The target was lactoylglutathione lyase.

Target sequence: MINKIHKIGIVTDNIEDAVDFYTQKLGLKVTERFSNEGDEDYVFLDAGGIILELMPQRTMGVAPGVHHISFKVDNLGIATQRLREQGVSITKEPIDVGGDTGISLSFFEGPNNLNLQLYSREERTT

Starting nanobody, numbered sequentially along the chain: DVQLQASGGGSVQAGGSLRLSCVASQNLPYDAVLGWYRQVPGSQRERVALIYRRLIAYAGSVEGRFTISRDNAKNSIYLQMNNLKPEDSAVYYCRAWDRKDYWGQGTQVTVSS

The predicted pose of the binder on its target:
């Protein structure tokens, strides 16, 4: 069962121009930035408890625009299996990142080949 | 199709180090799930390390000793293996998964007492 939208990923051809727009024009705040070695930054902004992720076109290799929508669920395994039983195309099998993260992900294809993601996070008791 | 070429295996004494490399024939998208797996004869492949965007996970048996990384400019995935133990001996396979699942051919790691 979908609880909420967790994140929207947006590919942009100019990370710093996009950051300036979202922070200066819309008043959003950057919560995290990172890059892989040799790559432009990925930037995360808080939009009322939903993450906007800005992703550089050069690294992503696709046209600018909304790239994916991530939905938070309580149990990733159950939700993924329910989608599979309903005939939804699962494009990436469930990933349990493991360790202390508690993060699990799966990916599926929506109408018009939209990239969609299921996300769950559960704090581990140690 | 993506081709993955694994290398860097070899024989070392316990406590030694090796660095495995996996070169892809094409760019690996940032959104690809990348990993290293290992297999001893007669067993299933087991996940050793995984990297997806900024998220990294390790098998408990290697945490603190192994480090996975990627270099997008070189289309490469690495596994730095430190403080190797005899139980780390296996064939190591790199994996890349985007919409299709790709495996390298494997590279043998042998750790002697």
């Amino acid at each position: 069962m979908i609880n909420k939208i967790h994140k929207i990923g947006i590919v942009t051809d100019n990370i710093e121009d996009a950051v300036d727009f979202y922070t200066q024009k819309l008043g959003l705040k950057v919560t995290e930035r990172f890059s892989n070695e040799g790559d432009e930054d990925y930037v995360f902004l808080d939009a009322g408890g939903i993450i906007l992720e800005l992703m550089p076109q050069r690294t992503m290799g696709v046209a600018p625009g909304v790239h994916h929508i991530s939905f938070k669920v309580d149990n990733l395994g159950i939700a993924t299996q329910r989608l599979r039983e309903q005939g939804v195309s699962i494009t990436k099998e469930p990933i349990d990142v493991g360790g202390d993260t508690g993060i699990s992900l799966s990916f599926f294809e929506g109408p018009n080949n939209l990239n969609l993601q299921l996300y769950s996070r559960e704090e581990r008791t140690t | 199709d993506v081709q993955l070429q694994a290398s860097g295996g070899g024989s070392v004494q316990a406590g030694g180090s090796l660095r495995l490399s996996c070169v892809a024939s094409q760019n690996l998208p940032y959104d690809a799930v990348l990993g290293w797996y290992r297999q001893v004869p007669g067993s299933q492949r087991e996940r050793v390390a995984l990297i997806y965007r900024r998220l990294i996970a390790y098998a408990g048996s290697v945490e603190g000793r192994f480090t996975i990384s990627r270099d997008n400019a070189k289309n490469s995935i690495y596994l730095q293996m430190n403080n190797l133990k005899p139980e780390d001996s296996a064939v190591y396979y790199c994996r890349a998964w985007d919409r299709k699942d790709y495996w390298g051919q494997g590279t043998q790691v042998t750790v002697s007492s």

All structures and rankings came from computational prediction, and nothing was measured at the bench.

The first design, D31Y/W97K, ranked lower than the starting nanobody, which remained the template. The swaps removed an acid from CDR1 and an aromatic ring from CDR3. Neither nanobody could be placed reliably on the target, so contacts offered no explanation.

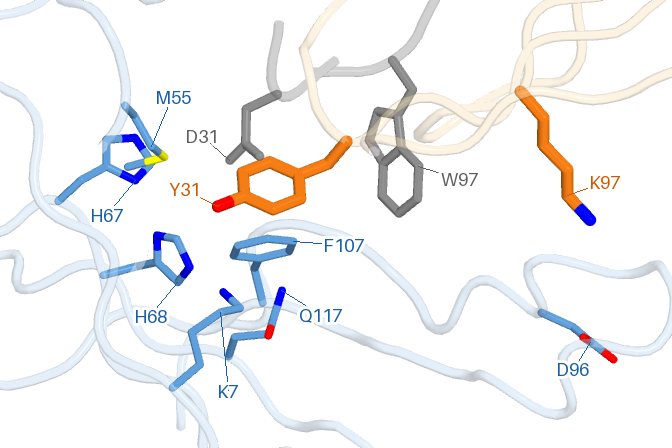
D31Y/W97K with target H67, H68 and F107, showing old side chains in gray, new ones in orange and target residues in blue. In every panel, a dashed line is a polar contact in that particular model; the text goes by what most predictions agree on, which may be fewer bonds.

Y30P/W97Y ranked higher and became the template. A credible pose emerged, with P30 in CDR1 against target T59 and M60. In CDR3, Y97 lay along target K92 and hydrogen-bonded to the backbone of target E93. Either a stiffer CDR1 or tyrosine's smaller ring and hydroxyl could have helped.

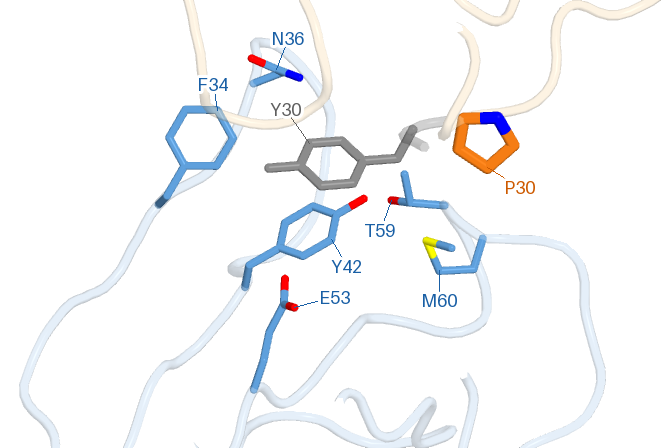
Y30P with target Y42, T59 and M60.

With D31W/Y52M, the design ranked far lower and had no dependable pose. In the template, D31 formed a salt bridge with target K92, while Y52 in CDR2 rested on target L105 and F107. Flexible methionine may have covered that hydrophobic patch poorly, although the swaps were not separated.

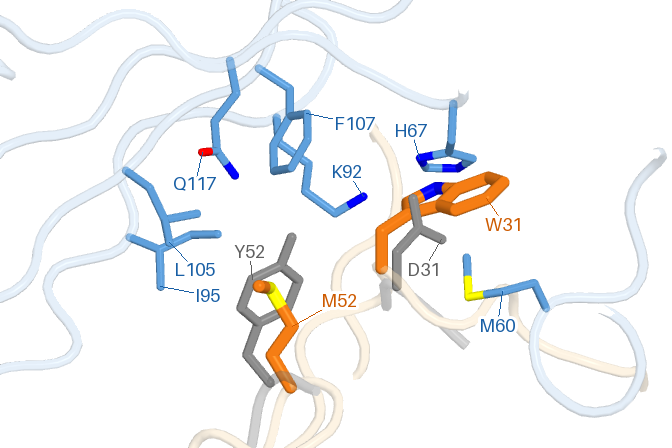
D31W/Y52M laid onto the template's pose, with target K92, L105 and F107.

P30I/D31K/Y52F also ranked far lower. Its placement was uncertain, but the template suggested possible costs: losing the rigid proline beside target T59 and M60, and putting a positive charge next to target K92. Position 52 kept its ring but lost its hydroxyl.

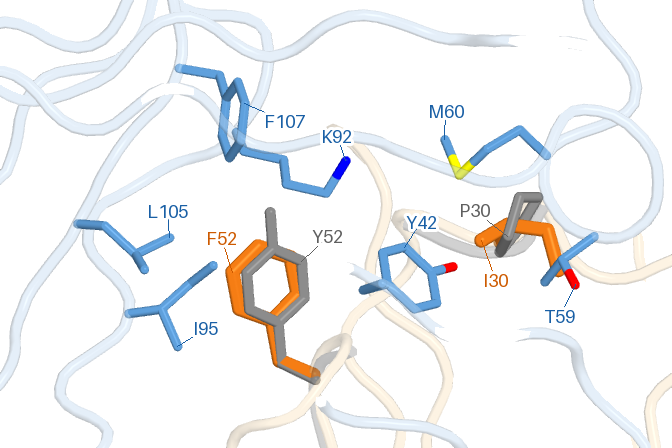
Y52F and P30I laid onto the template's pose, with target T59, M60, L105 and F107.

Y52W/R99K came out far lower than the template, with no trustworthy pose. Both swaps were conservative, yet tryptophan may have been too bulky against target L105 and F107. Lysine may also have failed to reproduce R99's packing on target T91 and salt bridge to target E109.

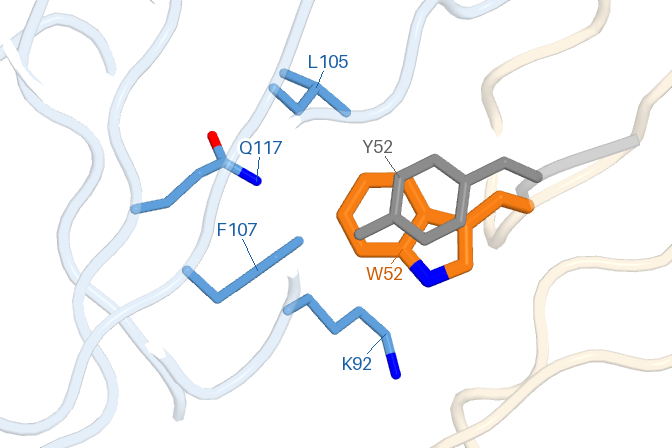
Y52W with target L105, F107 and Q117.

The CDR2 pair R53E/I56T ranked higher and was carried forward. Binder R53 had formed a salt bridge with target E53, whereas the new glutamate leaned on target F34 and sat near that same acid, so charge did not explain the gain. T56 grazed target V97 to G99, where isoleucine had made no lasting contact. Binder V33 and Y52 both gained packing on target V97, which may have outweighed the repulsion.

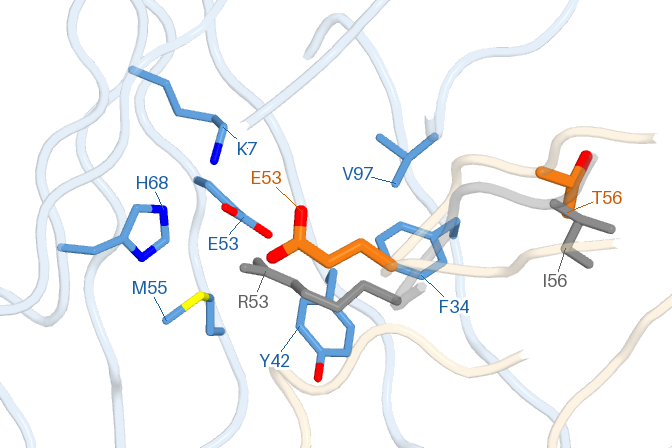
R53E/I56T with target F34, E53 and V97.

A32L/A57G ranked far lower than this new template and could not be positioned with confidence. A32 had only brushed target K92, while A57 had sat against target V97. Leucine may have crowded CDR1, and glycine, lacking the contacting methyl group, may have loosened CDR2.

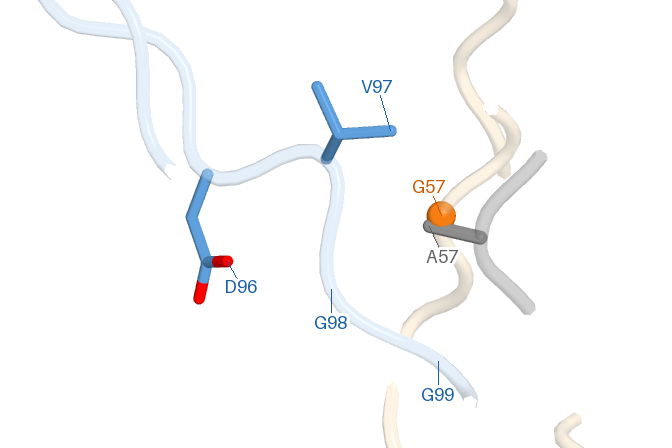
A57G with target D96, V97, G98 and G99.

V33F/R54G placed lower in the ranking. Phenylalanine kept valine's contacts with target K92, I95 and V97 and reached L105 and F107 too. Glycine, however, gave up R54's salt bridge to target E32 and most of its packing, while binder L55 and A57 came away from target V97. The CDR2 losses perhaps exceeded any benefit from the ring.

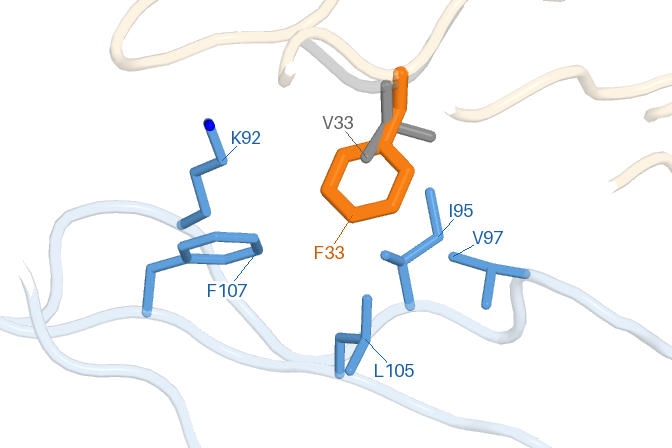
V33F with target I95, V97, L105 and F107.

For E53K/R54V/L55M, the rank was far lower. Binder K53 settled on target Y42 without pairing with target E53. V54 touched target F34, S35 and Y42 but could not bridge to E32, and M55 kept leucine's contacts with target V97 and I103. The lost polar link was one plausible cost.

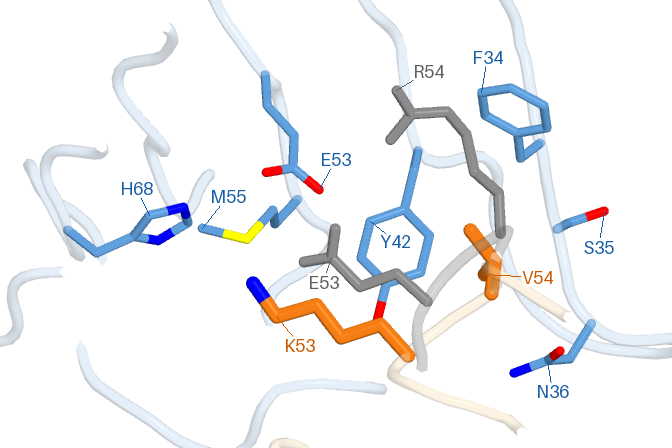
E53K and R54V with target F34, S35, Y42 and E53.

R54I/T56I ranked lower. I54 lay among target F34, Y42 and F44 but lost the bridge to E32, and I56 made no persistent contact. Binder V33 and Y52 also left target V97. Hydrophobic packing at position 54 seemed a poor substitute for a polar contact, though the reversion at 56 may have contributed.

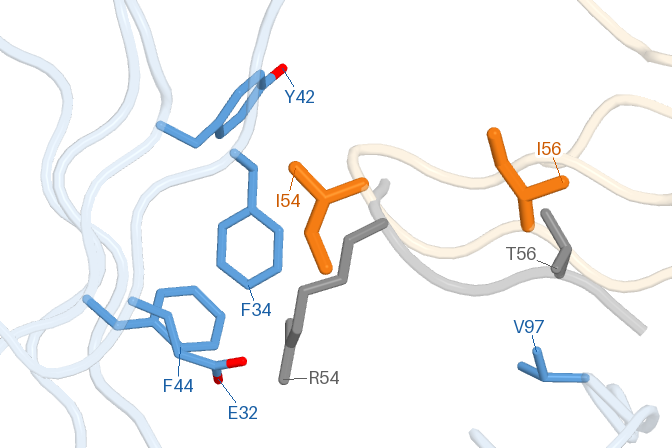
R54I/T56I with target E32, F34, F44 and V97.

Introducing two tyrosines, E53Y/L55Y, gave a lower-ranked design. Binder position 53 moved from target F34 to Y42, while Y55 met the same target V97 and I103 as leucine had. Binder V33 and L50 lost packing, suggesting that the larger rings disturbed the surrounding fit.

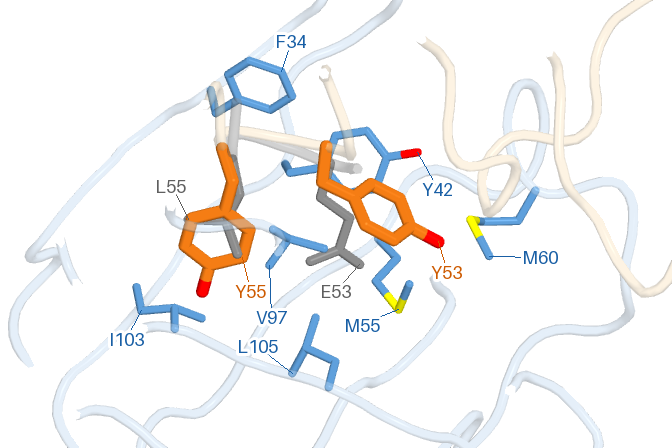
E53Y/L55Y with target F34, Y42, V97 and I103.

Y52R/Y97K/R99Q ranked far lower, and no reliable pose was found. In the template, Y52 covered target V97, L105 and F107 and hydrogen-bonded to Q117, a role that arginine probably filled badly. The other swaps put a lysine where Y97 had met target K92 and removed the charge paired with target E109.

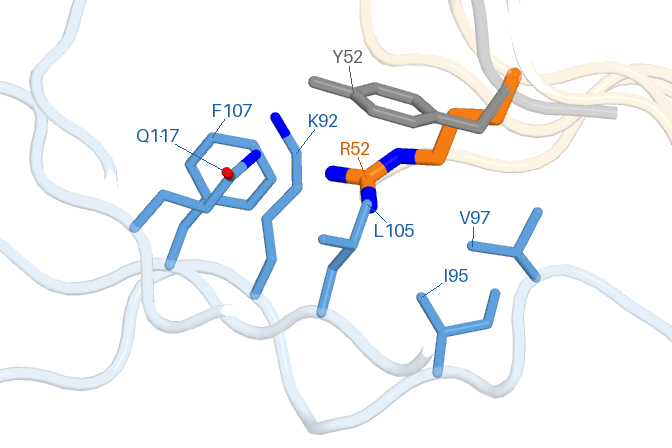
Y52R with target V97, L105, F107 and Q117.

A57H/Y97E likewise ranked far lower. H57 stayed on target V97 and added a hydrogen bond to the backbone of target G99. E97 still touched target K92, but formed no salt bridge and lost tyrosine's bond to the target E93 backbone. The missing tyrosine may have mattered more than the added contacts.

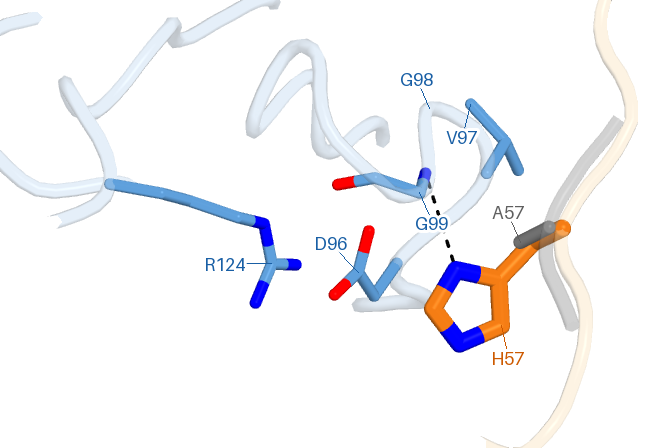
A57H with target V97, G98 and G99.

The next design, Y52K/E53Y, fell far lower than the template and lacked a convincing pose. It placed a flexible, charged side chain where Y52 had covered target V97, L105 and F107, probably a poor match. It also replaced the glutamate beside target F34, so neither swap could be blamed alone.

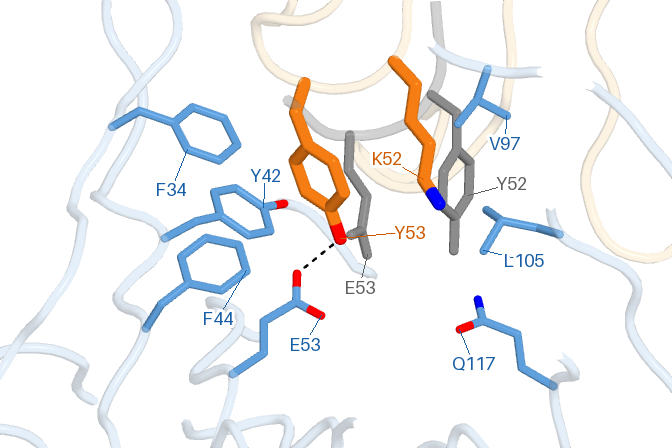
E53Y and Y52K with target F34, Y42, L105 and Q117.

E53G/L55M ranked lower. Glycine scarcely reached target F34, where glutamate had packed, while methionine preserved the contacts with target V97 and I103. Binder V33 and A57 lost target V97, although L50 gained it. Relieving the repulsion with target E53 was apparently not enough to offset the altered packing.

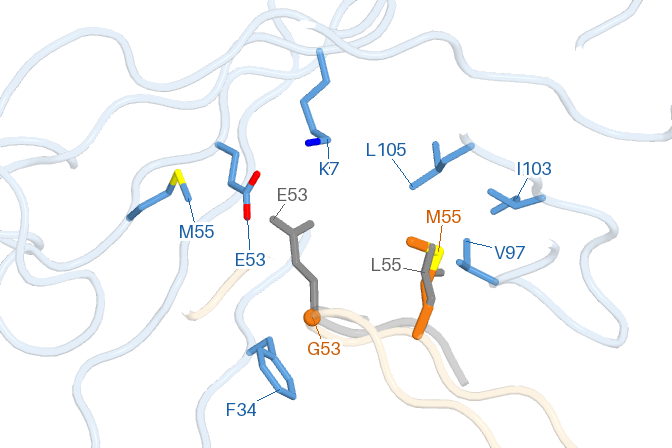
L55M and E53G with target F34, E53, V97 and I103.

D31W/R54S/R95N ranked far higher and became the template. D31 had offered only a backbone hydrogen bond to target K92; in a shifted pose, W31 nestled among target H67, H68, F107, N115 and Q117. S54 replaced the salt bridge to target E32 with a hydrogen bond, and binder position 95 made no stable contact before or after. Binder N27 and P29 gained target Y42, while V33 left target K92 and I95.

The broad indole plausibly suited this aromatic and polar patch, but no swap was isolated. D31W had ranked far lower alongside Y52M, so any benefit probably depended on its neighbours.

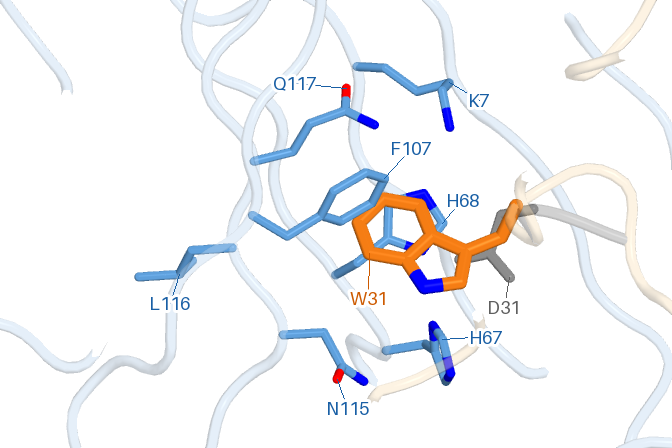
D31W with target H67, H68, F107, N115 and Q117, the old binder laid onto the new pose.

Against that template, P29F/L55Y/D101N ranked far lower. F29 lost proline's contact with target Y42, Y55 kept target V97 and I103 but not G98, and N101 gave up a salt bridge to target K92. The pose moved again, taking binder N27 away from target Y42 and T59. Any of these losses could have contributed.

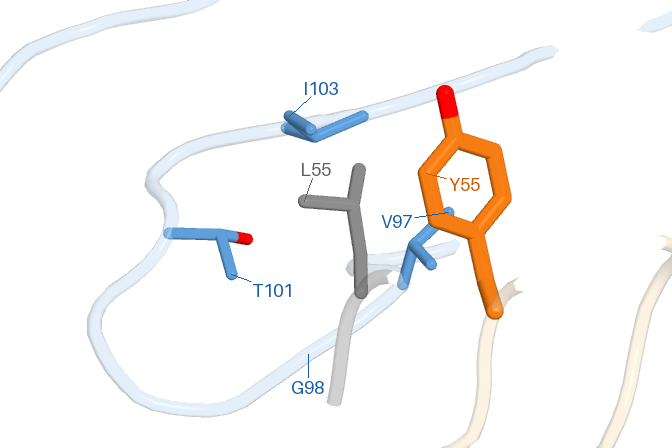
L55Y with target V97, G98, T101 and I103.

The best design overall carried Y30P/D31W/R53E/R54S/I56T/R95N/W97Y. It ranked far higher than the start and had a confidently predicted interface.

Final sequence: DVQLQASGGGSVQAGGSLRLSCVASQNLPPWAVLGWYRQVPGSQRERVALIYESLTAYAGSVEGRFTISRDNAKNSIYLQMNNLKPEDSAVYYCNAYDRKDYWGQGTQVTVSS

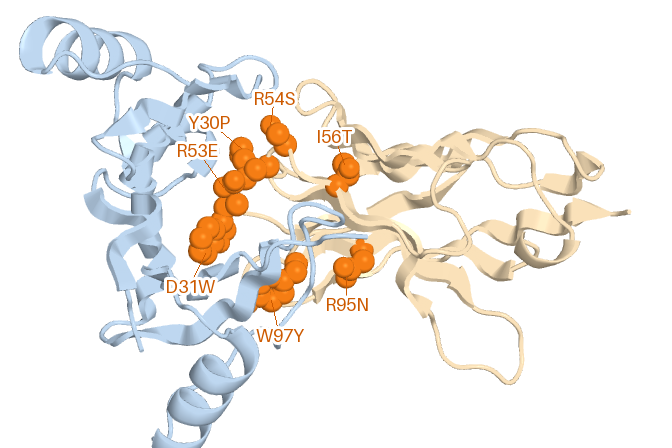
The final complex, with the target pale blue, the binder pale orange and side chains differing from the start as orange spheres.

For this target, the predictions favored aromatic residues in all three binder loops: W31 against target H67, H68 and F107; Y52 on target V97 and L105, with a hydrogen bond to Q117; and Y97 on target T91, K92 and F107. Nonpolar side chains completed the packing, with binder P29 and P30 around target Y42, and L55 and A57 on target V97.

The favored polar pairings were binder E53 with target K7, a hydrogen-bonding residue at 54 with target E32, R99 with target E109, and D101 with target K92. The predictions disfavored designs that replaced Y52, put a charge at binder position 97, introduced glycine into CDR2, made position 54 hydrophobic or enlarged L55. Because every swap came with others, these preferences were best read as trends among combinations.